Target, a blue (type 1) copper domain-containing protein from Alphaproteobacteria: MVGEVKVDGGKRLKNLVVYLEPADAKTAAAVKHQRVTQKGRRFNPRISVIVAGGNVTYVNDEDQEIDHNVYSLSKTRKFDIGLASKGSKHTVEFTKPGVVKYYCSVHKNMDGIVVVVPSPYFAVLDKPGEFKLDGVPAGAWRLSAAITHRRYKAKPVALSITGEQPASVELRISRKRRKR

Starting binder, a minibinder of 75 residues: QNIFYEFLRYMRANHREILDNYRELKVQVHELEDELDDDPGDDDVKEELLSKKRQVRGVASKIRQLYRQFVRENQ

In silico complex, binder last:
């Protein structure tokens, strides 16, 4: 299927993850493993996408004896792996869809993002625009987006995949209404 | 050797609430800074960021006070 993400007010949000969710609650069978290294006092890659039920293995891959940490206070997944020395590996499981921001408590400005999606049918967009999702099974789906800017939300779109390609689907992203 | 690491251990054992509050405030500041990078003209985010930075400075001052006391007591 193909579509386009548009943000109200023309705002150019970064790190958008568009995805499909099964409307009939059938789950994709894929368990995803991702590897994130800590090297150069950075998380590499800075953004990872995994399917719900998957995990991330954090590896301190520094060339020198530099300690790190990985922790998150996100509601989606709170965790703290403790002090991570050179060569150590720590695996964190992610079961709930959402955006998980994580940090190193040892070094300033060292952060990363895991986006947990409900199916393997997703695309990462650097900015709002056109996207394509290949290999989507026929069935009822909901199109949405994970947005790293917490003040914005997507309005999900119900759609059906029948084997013939429909016209392009539009996904709208808008600023959340301020409470108070 | 690593007196800062021993201090963090001390803080976790004796001042966990202060340490947790500091980490949460720092995360909130980081998130607001990311939002401004995406939308530099957002005055609501600018105002919230300034407020959170003031709170971070207050808690950091408390932590520095505890650190100085910790160093004195471990000489």
């Amino acid at each position: 299927m193909v579509g386009e993400v548009k943000v109200d007010g023309g705002k150019r949000l970064k790190n958008l993850v568009v995805y499909l969710e099964p409307a009939d609650a059938k789950t994709a069978a894929a368990v995803k493993h991702q590897r994130v290294t800590q090297k150069g006092r950075r998380f590499n890659p800075r953004i990872s996408v995994i399917v719900a039920g998957g995990n991330v293995t954090y590896v301190n891959d520094e060339d020198q004896e530099i300690d790190h940490n990985v922790y998150s206070l996100s509601k989606t997944r709170k965790f703290d792996i403790g002090l991570a020395s050179k060569g150590s590996k720590h695996t964190v499981e992610f079961t709930k869809p959402g955006v998980v921001k994580y940090y190193c408590s040892v070094h300033k400005n060292m952060d990363g993002i895991v986006v947990v999606v409900p199916s393997p049918y997703f695309a990462v967009l650097d900015k709002p625009g056109e996207f394509k999702l290949d290999g989507v099974p026929a069935g009822a789906w909901r199109l949405s987006a994970a947005i790293t800017h917490r003040r914005y939300k997507a309005k999900p779109v119900a759609l059906s995949i029948t084997g013939e390609q429909p016209a392009s689907v539009e996904l709208r992203i808008s600023r959340k209404r301020r409470k108070r | 050797q690593n007196i800062f690491y021993e201090f963090l251990r001390y803080m976790r054992a004796n001042h966990r609430e202060i340490l947790d509050n500091y980490r949460e405030l720092k995360v909130q500041v980081h998130e607001l800074e990311d939002e401004l990078d995406d939308d530099p003209g957002d005055d609501d985010v600018k105002e919230e960021l300034l407020s959170k930075k003031r709170q971070v400075r207050g808690v950091a001052s408390k932590i520095r006070q505890l650190y100085r006391q910790f160093v004195r007591e471990n000489q």

Proteins with this copper-binding fold often carry electrons. Everything below, structures and outcomes alike, is computed prediction; no assay has measured any of it.

The target's site is rich in positive charge: Lys11, Arg46, Lys101, Arg150, Arg151, Arg175 and Arg178. Between these lie acidic Asp67, Asp80 and Asp111, and greasy or aromatic residues such as Leu13, Tyr71, Leu73, Leu83, Tyr103 and Tyr152.

The starting binder meets this surface mostly with its second helix. There, binder Arg23 pairs with target Asp80, Val27 and His30 lie against Tyr103, and Glu35 pairs with Arg150 and Arg151. Below, the template is the best design so far, and each candidate is the template plus one or more swaps.

Trial 1: R23L/D39N/D44N/E48R

On the matter of R23L/D39N/D44N/E48R, binding is predicted to suffer. In the template, Arg23 lies on target Tyr71 and pairs with Asp80, Asp39 touches Lys11, Asp44 pairs with Arg178, and Glu48 pairs with Arg150 and Arg151. The candidate's pose is too uncertain to read new contacts. A likely reason is lost charge pairing, with E48R even placing positive charge near two arginines. The swaps cannot be separated, and the template stays.

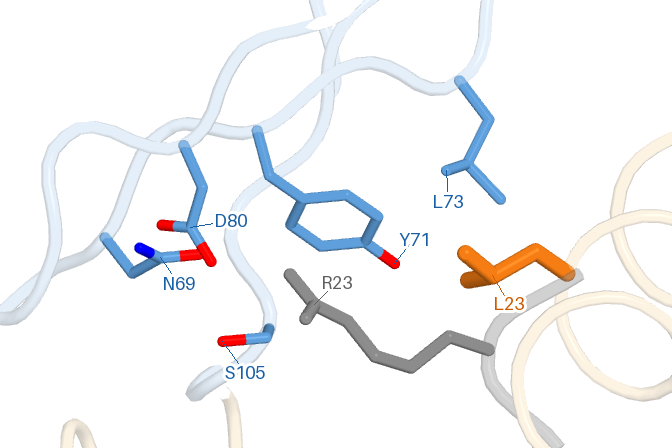
Close-up of R23L, with the old side chain gray, the new one orange, and the target's Asn69, Tyr71, Leu73, Asp80 and Ser105 blue. These views use one predicted model apiece and draw its polar contacts as dashes; only those that persist from model to model count as bonds in the text.

Trial 2: D42L

Candidate D42L, scored by computation. Verdict: a predicted loss. Asp42 sits in the loop after helix 2 and forms a salt bridge with target Arg175. Leucine carries no charge, so it cannot keep that pairing, which probably explains the result. The candidate's own pose is not reliable enough to show what replaces it. The template is unchanged.

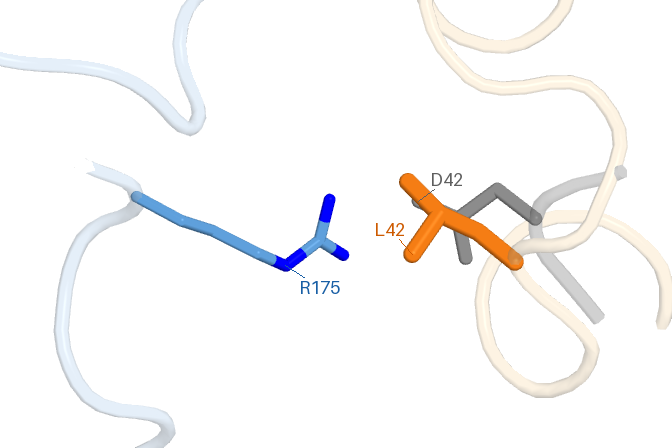
Close-up of D42L, the variant laid onto the earlier design's pose, with target Arg175.

Trial 3: E24D/D42S/V45F/E48D

Assuming the binder acquires E24D/D42S/V45F/E48D, the complex with the target is expected to be less stable. Glu24 only grazes target Leu73, Asp42 pairs with Arg175, Val45 rests on Arg151, and Glu48 pairs with Arg150 and Arg151. No trustworthy pose emerges for the candidate. D42S again removes the negative charge facing Arg175, a plausible contributor, but the four swaps come together and none can be blamed alone. The template stays.

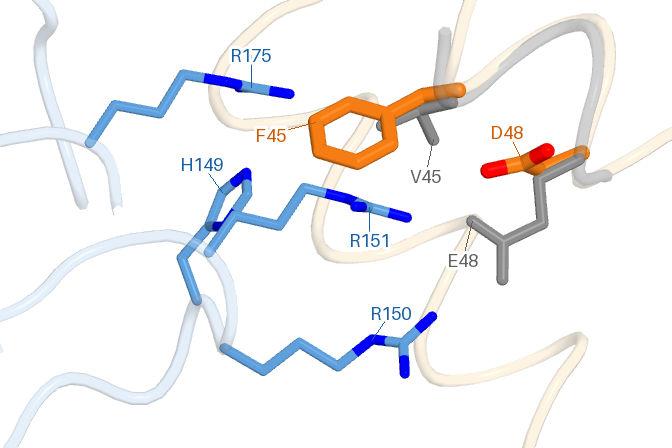
Close-up of V45F and E48D, the variant laid onto the earlier design's pose, with target His149, Arg150, Arg151 and Arg175.

Trial 4: D38M

As far as binding the target goes, D38M is predicted to be beneficial. Near the end of helix 2, Asp38 touches only His149 and has no charged partner. Met38 reaches Leu13, Lys14 and His149. Its longer, greasy side chain probably suits this patch better. Nearby, Glu31 gains a salt bridge with Arg150 while Glu35 loses some contact with it. D38M is carried forward into the template.

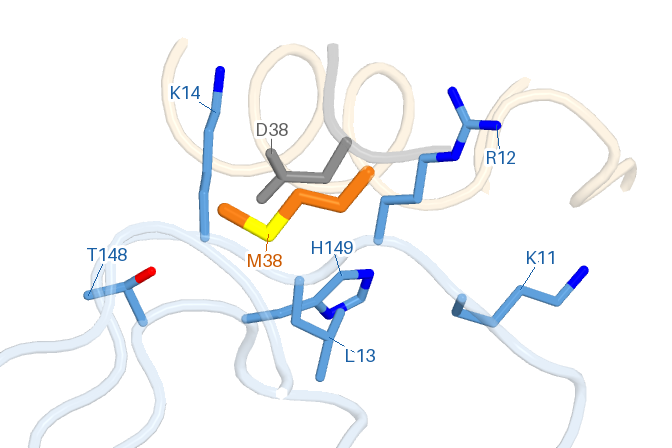
Close-up of D38M, with target Lys11, Arg12, Leu13, Lys14, Thr148 and His149.

Trial 5: H30Q/E35Y

Of the two, the template and the H30Q/E35Y candidate, the better predicted binder is the template, by a wide margin. His30 lies against target Tyr103. Glu35 pairs with Arg150 and Arg151, touches His149, and hydrogen-bonds to it through the binder's backbone. The candidate gives no dependable pose. Tyrosine lacks the negative charge that faces the two arginines, which may account for much of the loss, though H30Q also removes an aromatic ring. The template stays.

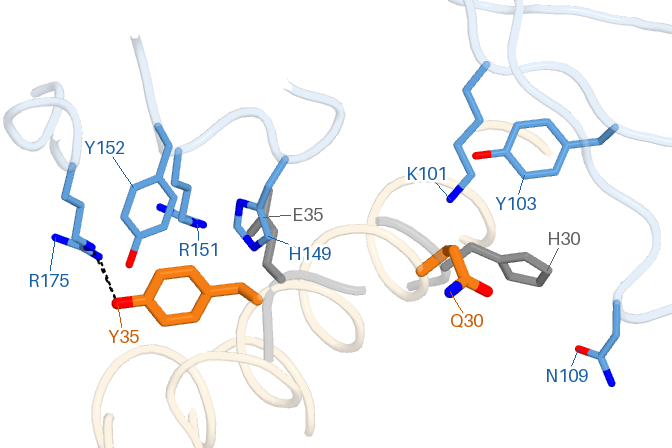
Close-up of E35Y and H30Q, with target Lys101, Tyr103, Asn109, His149, Arg151, Tyr152 and Arg175.

Trial 6: E35D

On the matter of E35D, binding is predicted to improve, and by a large step. Asp35 keeps the salt bridges with Arg150 and Arg151 but gives up the contacts with His149. Elsewhere, Tyr5 on helix 1 now lies on Ile66 and hydrogen-bonds to the backbone of Asp67, while Leu8 reaches Val106. Glu31, Asp39 and Val45 each lose a contact. Perhaps the shorter acid keeps the needed charge while letting helix 1 settle closer. E35D joins the template.

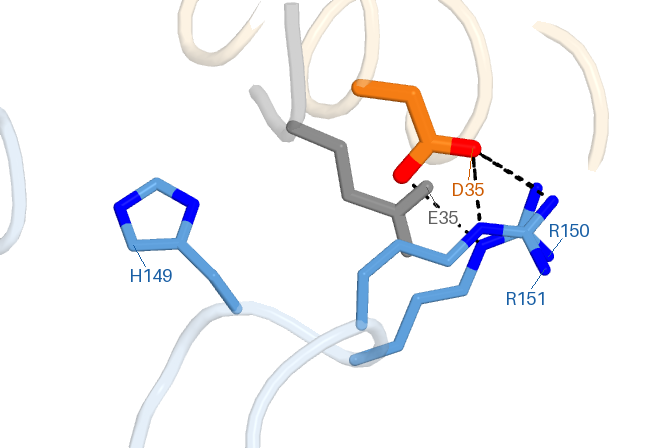
Close-up of E35D, with target His149, Arg150 and Arg151.

Trial 7: E31L/Q65K

Candidate E31L/Q65K, scored by computation. Verdict: a large predicted loss. Glu31, in helix 2, touches Lys101 and Arg150 and pairs with Lys101. Leu31 keeps the touch but, being uncharged, loses the pairing. Residue 65 has no steady target contact before or after. The whole pose shifts, and Tyr5 leaves Ile66 and Asp67. The lost charge may matter, but Q65K cannot be ruled out. The template stays.

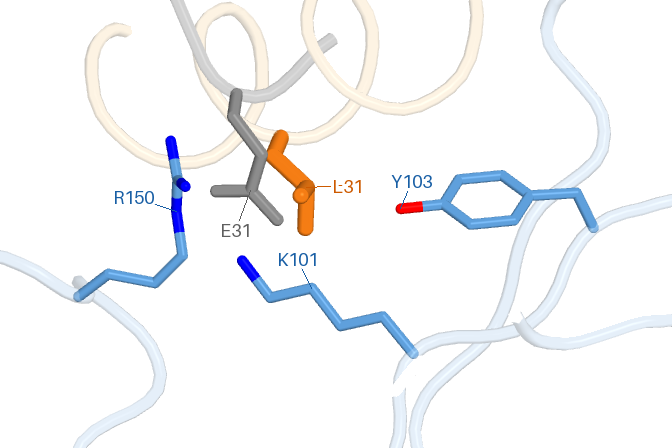
Close-up of E31L, with target Lys101, Tyr103 and Arg150.

Trial 8: R16P/H30N/D34E/M38D

Assuming the binder acquires R16P/H30N/D34E/M38D, the complex with the target is expected to be much less stable. Pro16 loses Arg16's salt bridge with Asp80, and Asn30 loses His30's contact with Asp111. Glu34 keeps the pairing with Lys101 and adds contact with His149. Asp38 gains a salt bridge with Arg175 but gives up Met38's contacts with Arg12 and Leu13. Proline tends to disrupt helices, so R16P is a suspect, though not an isolated one. The template stays.

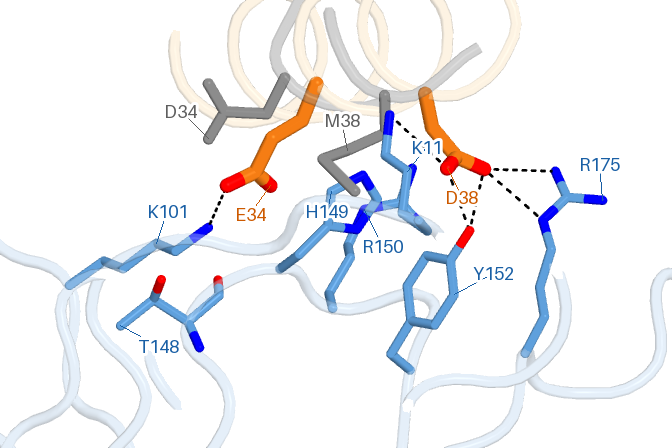
Close-up of M38D and D34E, with target Lys11, Lys101, Thr148, His149, Arg150, Tyr152 and Arg175.

Trial 9: R23K

As far as binding the target goes, R23K is predicted to be detrimental. Lys23 keeps the positive charge, the salt bridge with Asp80 and the contact with Tyr71, but loses Arg23's contact with Ser105. Tyr5 also moves from Ile66 and Asp67 to Leu83. Since the main pairing survives, charge alone does not seem to be enough here; arginine's larger head group may fit better. The template stays.

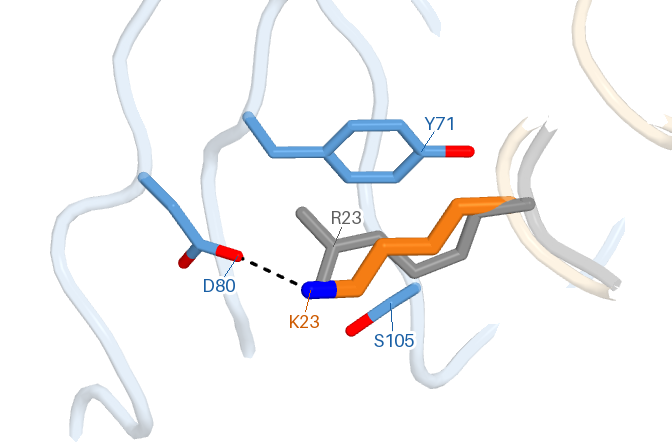
Close-up of R23K, with target Tyr71, Asp80 and Ser105.

Trial 10: K26Y/E31L/D34E/A60E

Of the two, the template and the K26Y/E31L/D34E/A60E candidate, the better predicted binder is the candidate. Lys26 scarcely meets Lys108; Tyr26 lies on it and hydrogen-bonds to the backbone of Asn109. Leu31 keeps its contact with Lys101 and Arg150 without the salt bridge, Glu34 still pairs with Lys101, and Glu60 gains a pairing with Lys108. Replacing a lysine that faces another lysine plausibly helps, but the credit belongs to the set. All four swaps enter the template.

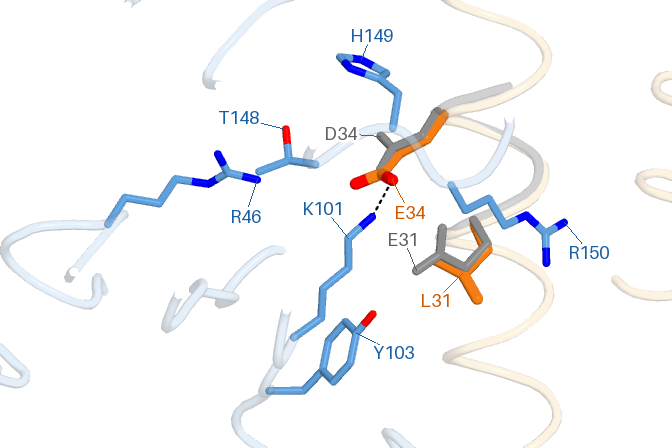
Close-up of E31L and D34E, with target Arg46, Lys101, Tyr103, Thr148, His149 and Arg150.

Trial 11: R23K/V27K/E34N/D35E

On the matter of R23K/V27K/E34N/D35E, binding is predicted to suffer badly. Val27 rests on Leu73 and Tyr103, Glu34 pairs with Lys101, and Asp35 pairs with Arg150 and Arg151. The candidate's pose cannot be trusted, so its contacts stay unknown. V27K would put a charge against a greasy patch, one likely problem among four inseparable swaps. The template stays.

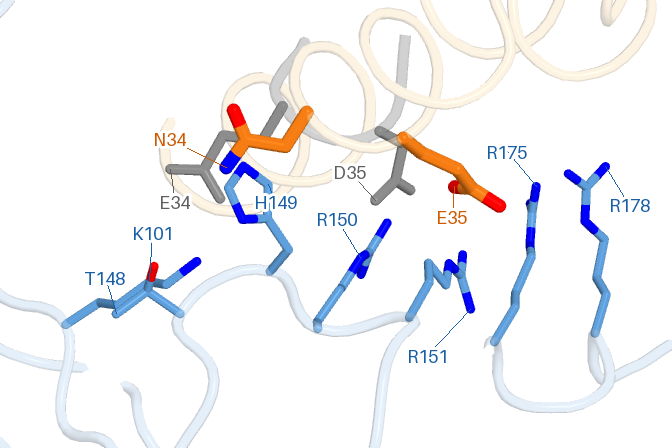
Close-up of D35E and E34N, the variant laid onto the earlier design's pose, with target Lys101, Thr148, His149, Arg150, Arg151, Arg175 and Arg178.

Trial 12: R16I/E60L

Candidate R16I/E60L, scored by computation. Verdict: a predicted gain. Yet Arg16 gives up its salt bridge with Asp80, Glu60 gives up its pairing with Lys108, and neither new residue holds a steady target contact. Arg23 also loses a hydrogen bond to Ser105. The contacts do not explain this gain. Both swaps enter the template.

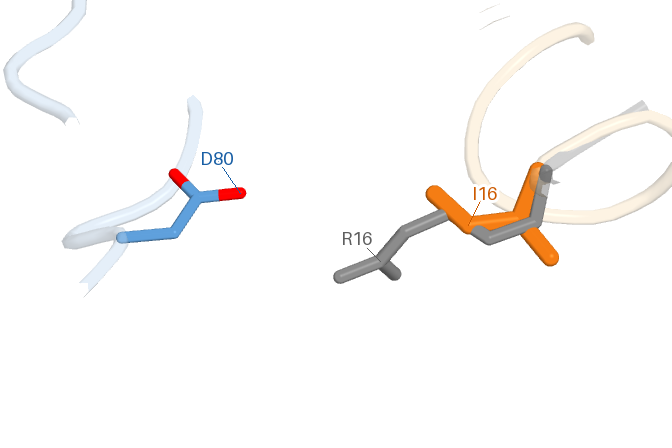
Close-up of R16I, with target Asp80.

Trial 13: R23Q/Y26L/D35E/M38D

Assuming the binder acquires R23Q/Y26L/D35E/M38D, the complex with the target is expected to be much less stable. The template's Arg23 pairs with Asp80, Tyr26 hydrogen-bonds to the backbone of Asn109, Asp35 pairs with Arg150 and Arg151, and Met38 covers Lys11, Leu13, His149 and Tyr152. The candidate's pose is unreliable. Glutamine and leucine cannot replace the charge and polar group they remove, a probable but unisolated cause. The template stays.

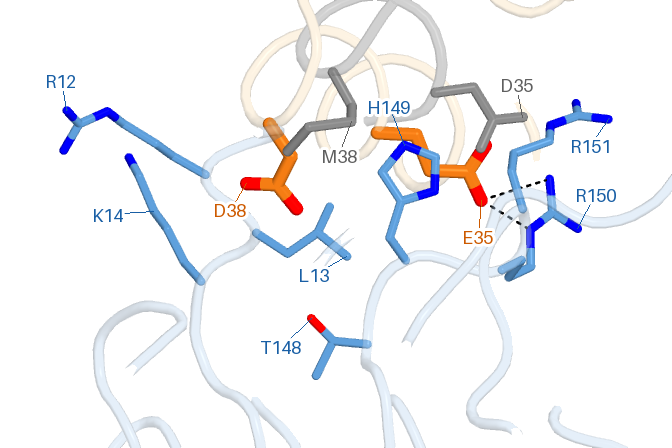
Close-up of M38D and D35E, with target Arg12, Leu13, Lys14, Thr148, His149, Arg150 and Arg151.

Trial 14: L19D

As far as binding the target goes, L19D is predicted to be strongly detrimental. Residue 19, in helix 2, has no steady target contact before or after. Still, Tyr5 leaves Ile66, binder Arg12 loses its salt bridge with Asp80, and Leu31 leaves Lys101. A charge replacing a greasy side chain may disturb the binder itself, though the contacts cannot prove it. The template stays.

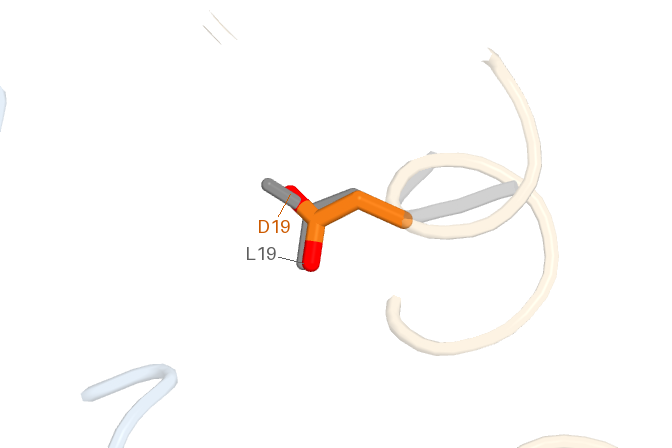
Close-up of L19D, where no target residue is close enough to be drawn.

Trial 15: F4L

Of the two, the template and the F4L candidate, the better predicted binder is the template, by a wide margin. Phe4, in helix 1, only brushes Val106, and so does Leu4. The changes are in its neighbors: Tyr5 trades Ile66 and Asp67 for Leu83, and Arg9 loses its salt bridge with Asp67. Losing the bulky aromatic ring may shift helix 1. The template stays.

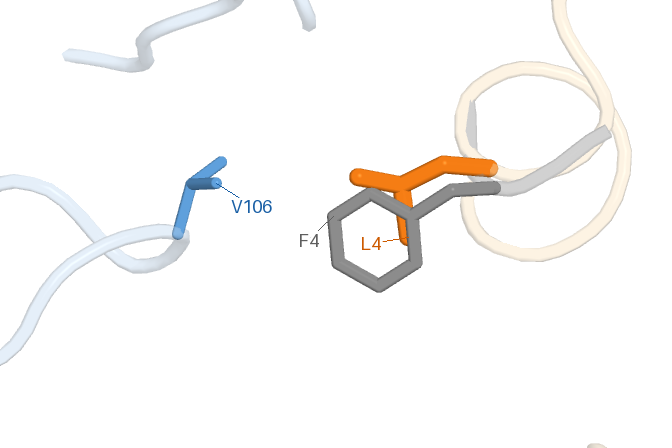
Close-up of F4L, the old binder laid onto the new pose, with target Val106.

The final design

The best predicted binder is the template after trial 12, carrying R16I, K26Y, E31L, D34E, E35D, D38M and A60L relative to the start. It is predicted to bind far better than the starting design.

Final binder: QNIFYEFLRYMRANHIEILDNYRELYVQVHLLEEDLDMDPGDDDVKEELLSKKRQVRGVLSKIRQLYRQFVRENQ

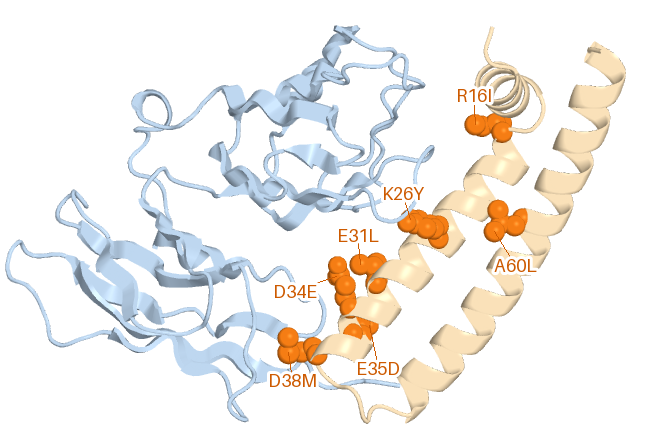
The whole final complex, with the target pale blue, the binder pale orange, and the side chains that differ from the start shown as orange spheres.

What this target wants from a binder

The predictions favor acids facing the target's basic patch. Asp35 meets Arg150 and Arg151, and is favored over glutamate when tested alone. Asp42 meets Arg175 and Arg178, and leucine there is predicted to cost binding. Glu34 pairs with Lys101, and Asp39 with Lys11 and Arg175, though these two were never tested alone.

Position 23 favors arginine, set against Asp80 and Tyr71; even lysine is predicted to be worse. Position 38 favors a long, greasy methionine over aspartate. Val27 and His30 cover Tyr103, and their replacements appear only in losing sets. Tyr26 looks useful, but arrived with other swaps. Leu31 is less clear, appearing in one losing set and one winning set.

On helix 1, Tyr5 and Arg9 hold Asp67, and their contacts often slip in losing candidates. Keep Phe4 and Leu19 too, although they hardly touch the target.

Avoid stripping acids from the basic patch or putting positive charge there. Do not assume that every extra salt bridge helps: giving up two at positions 16 and 60 came with a predicted gain.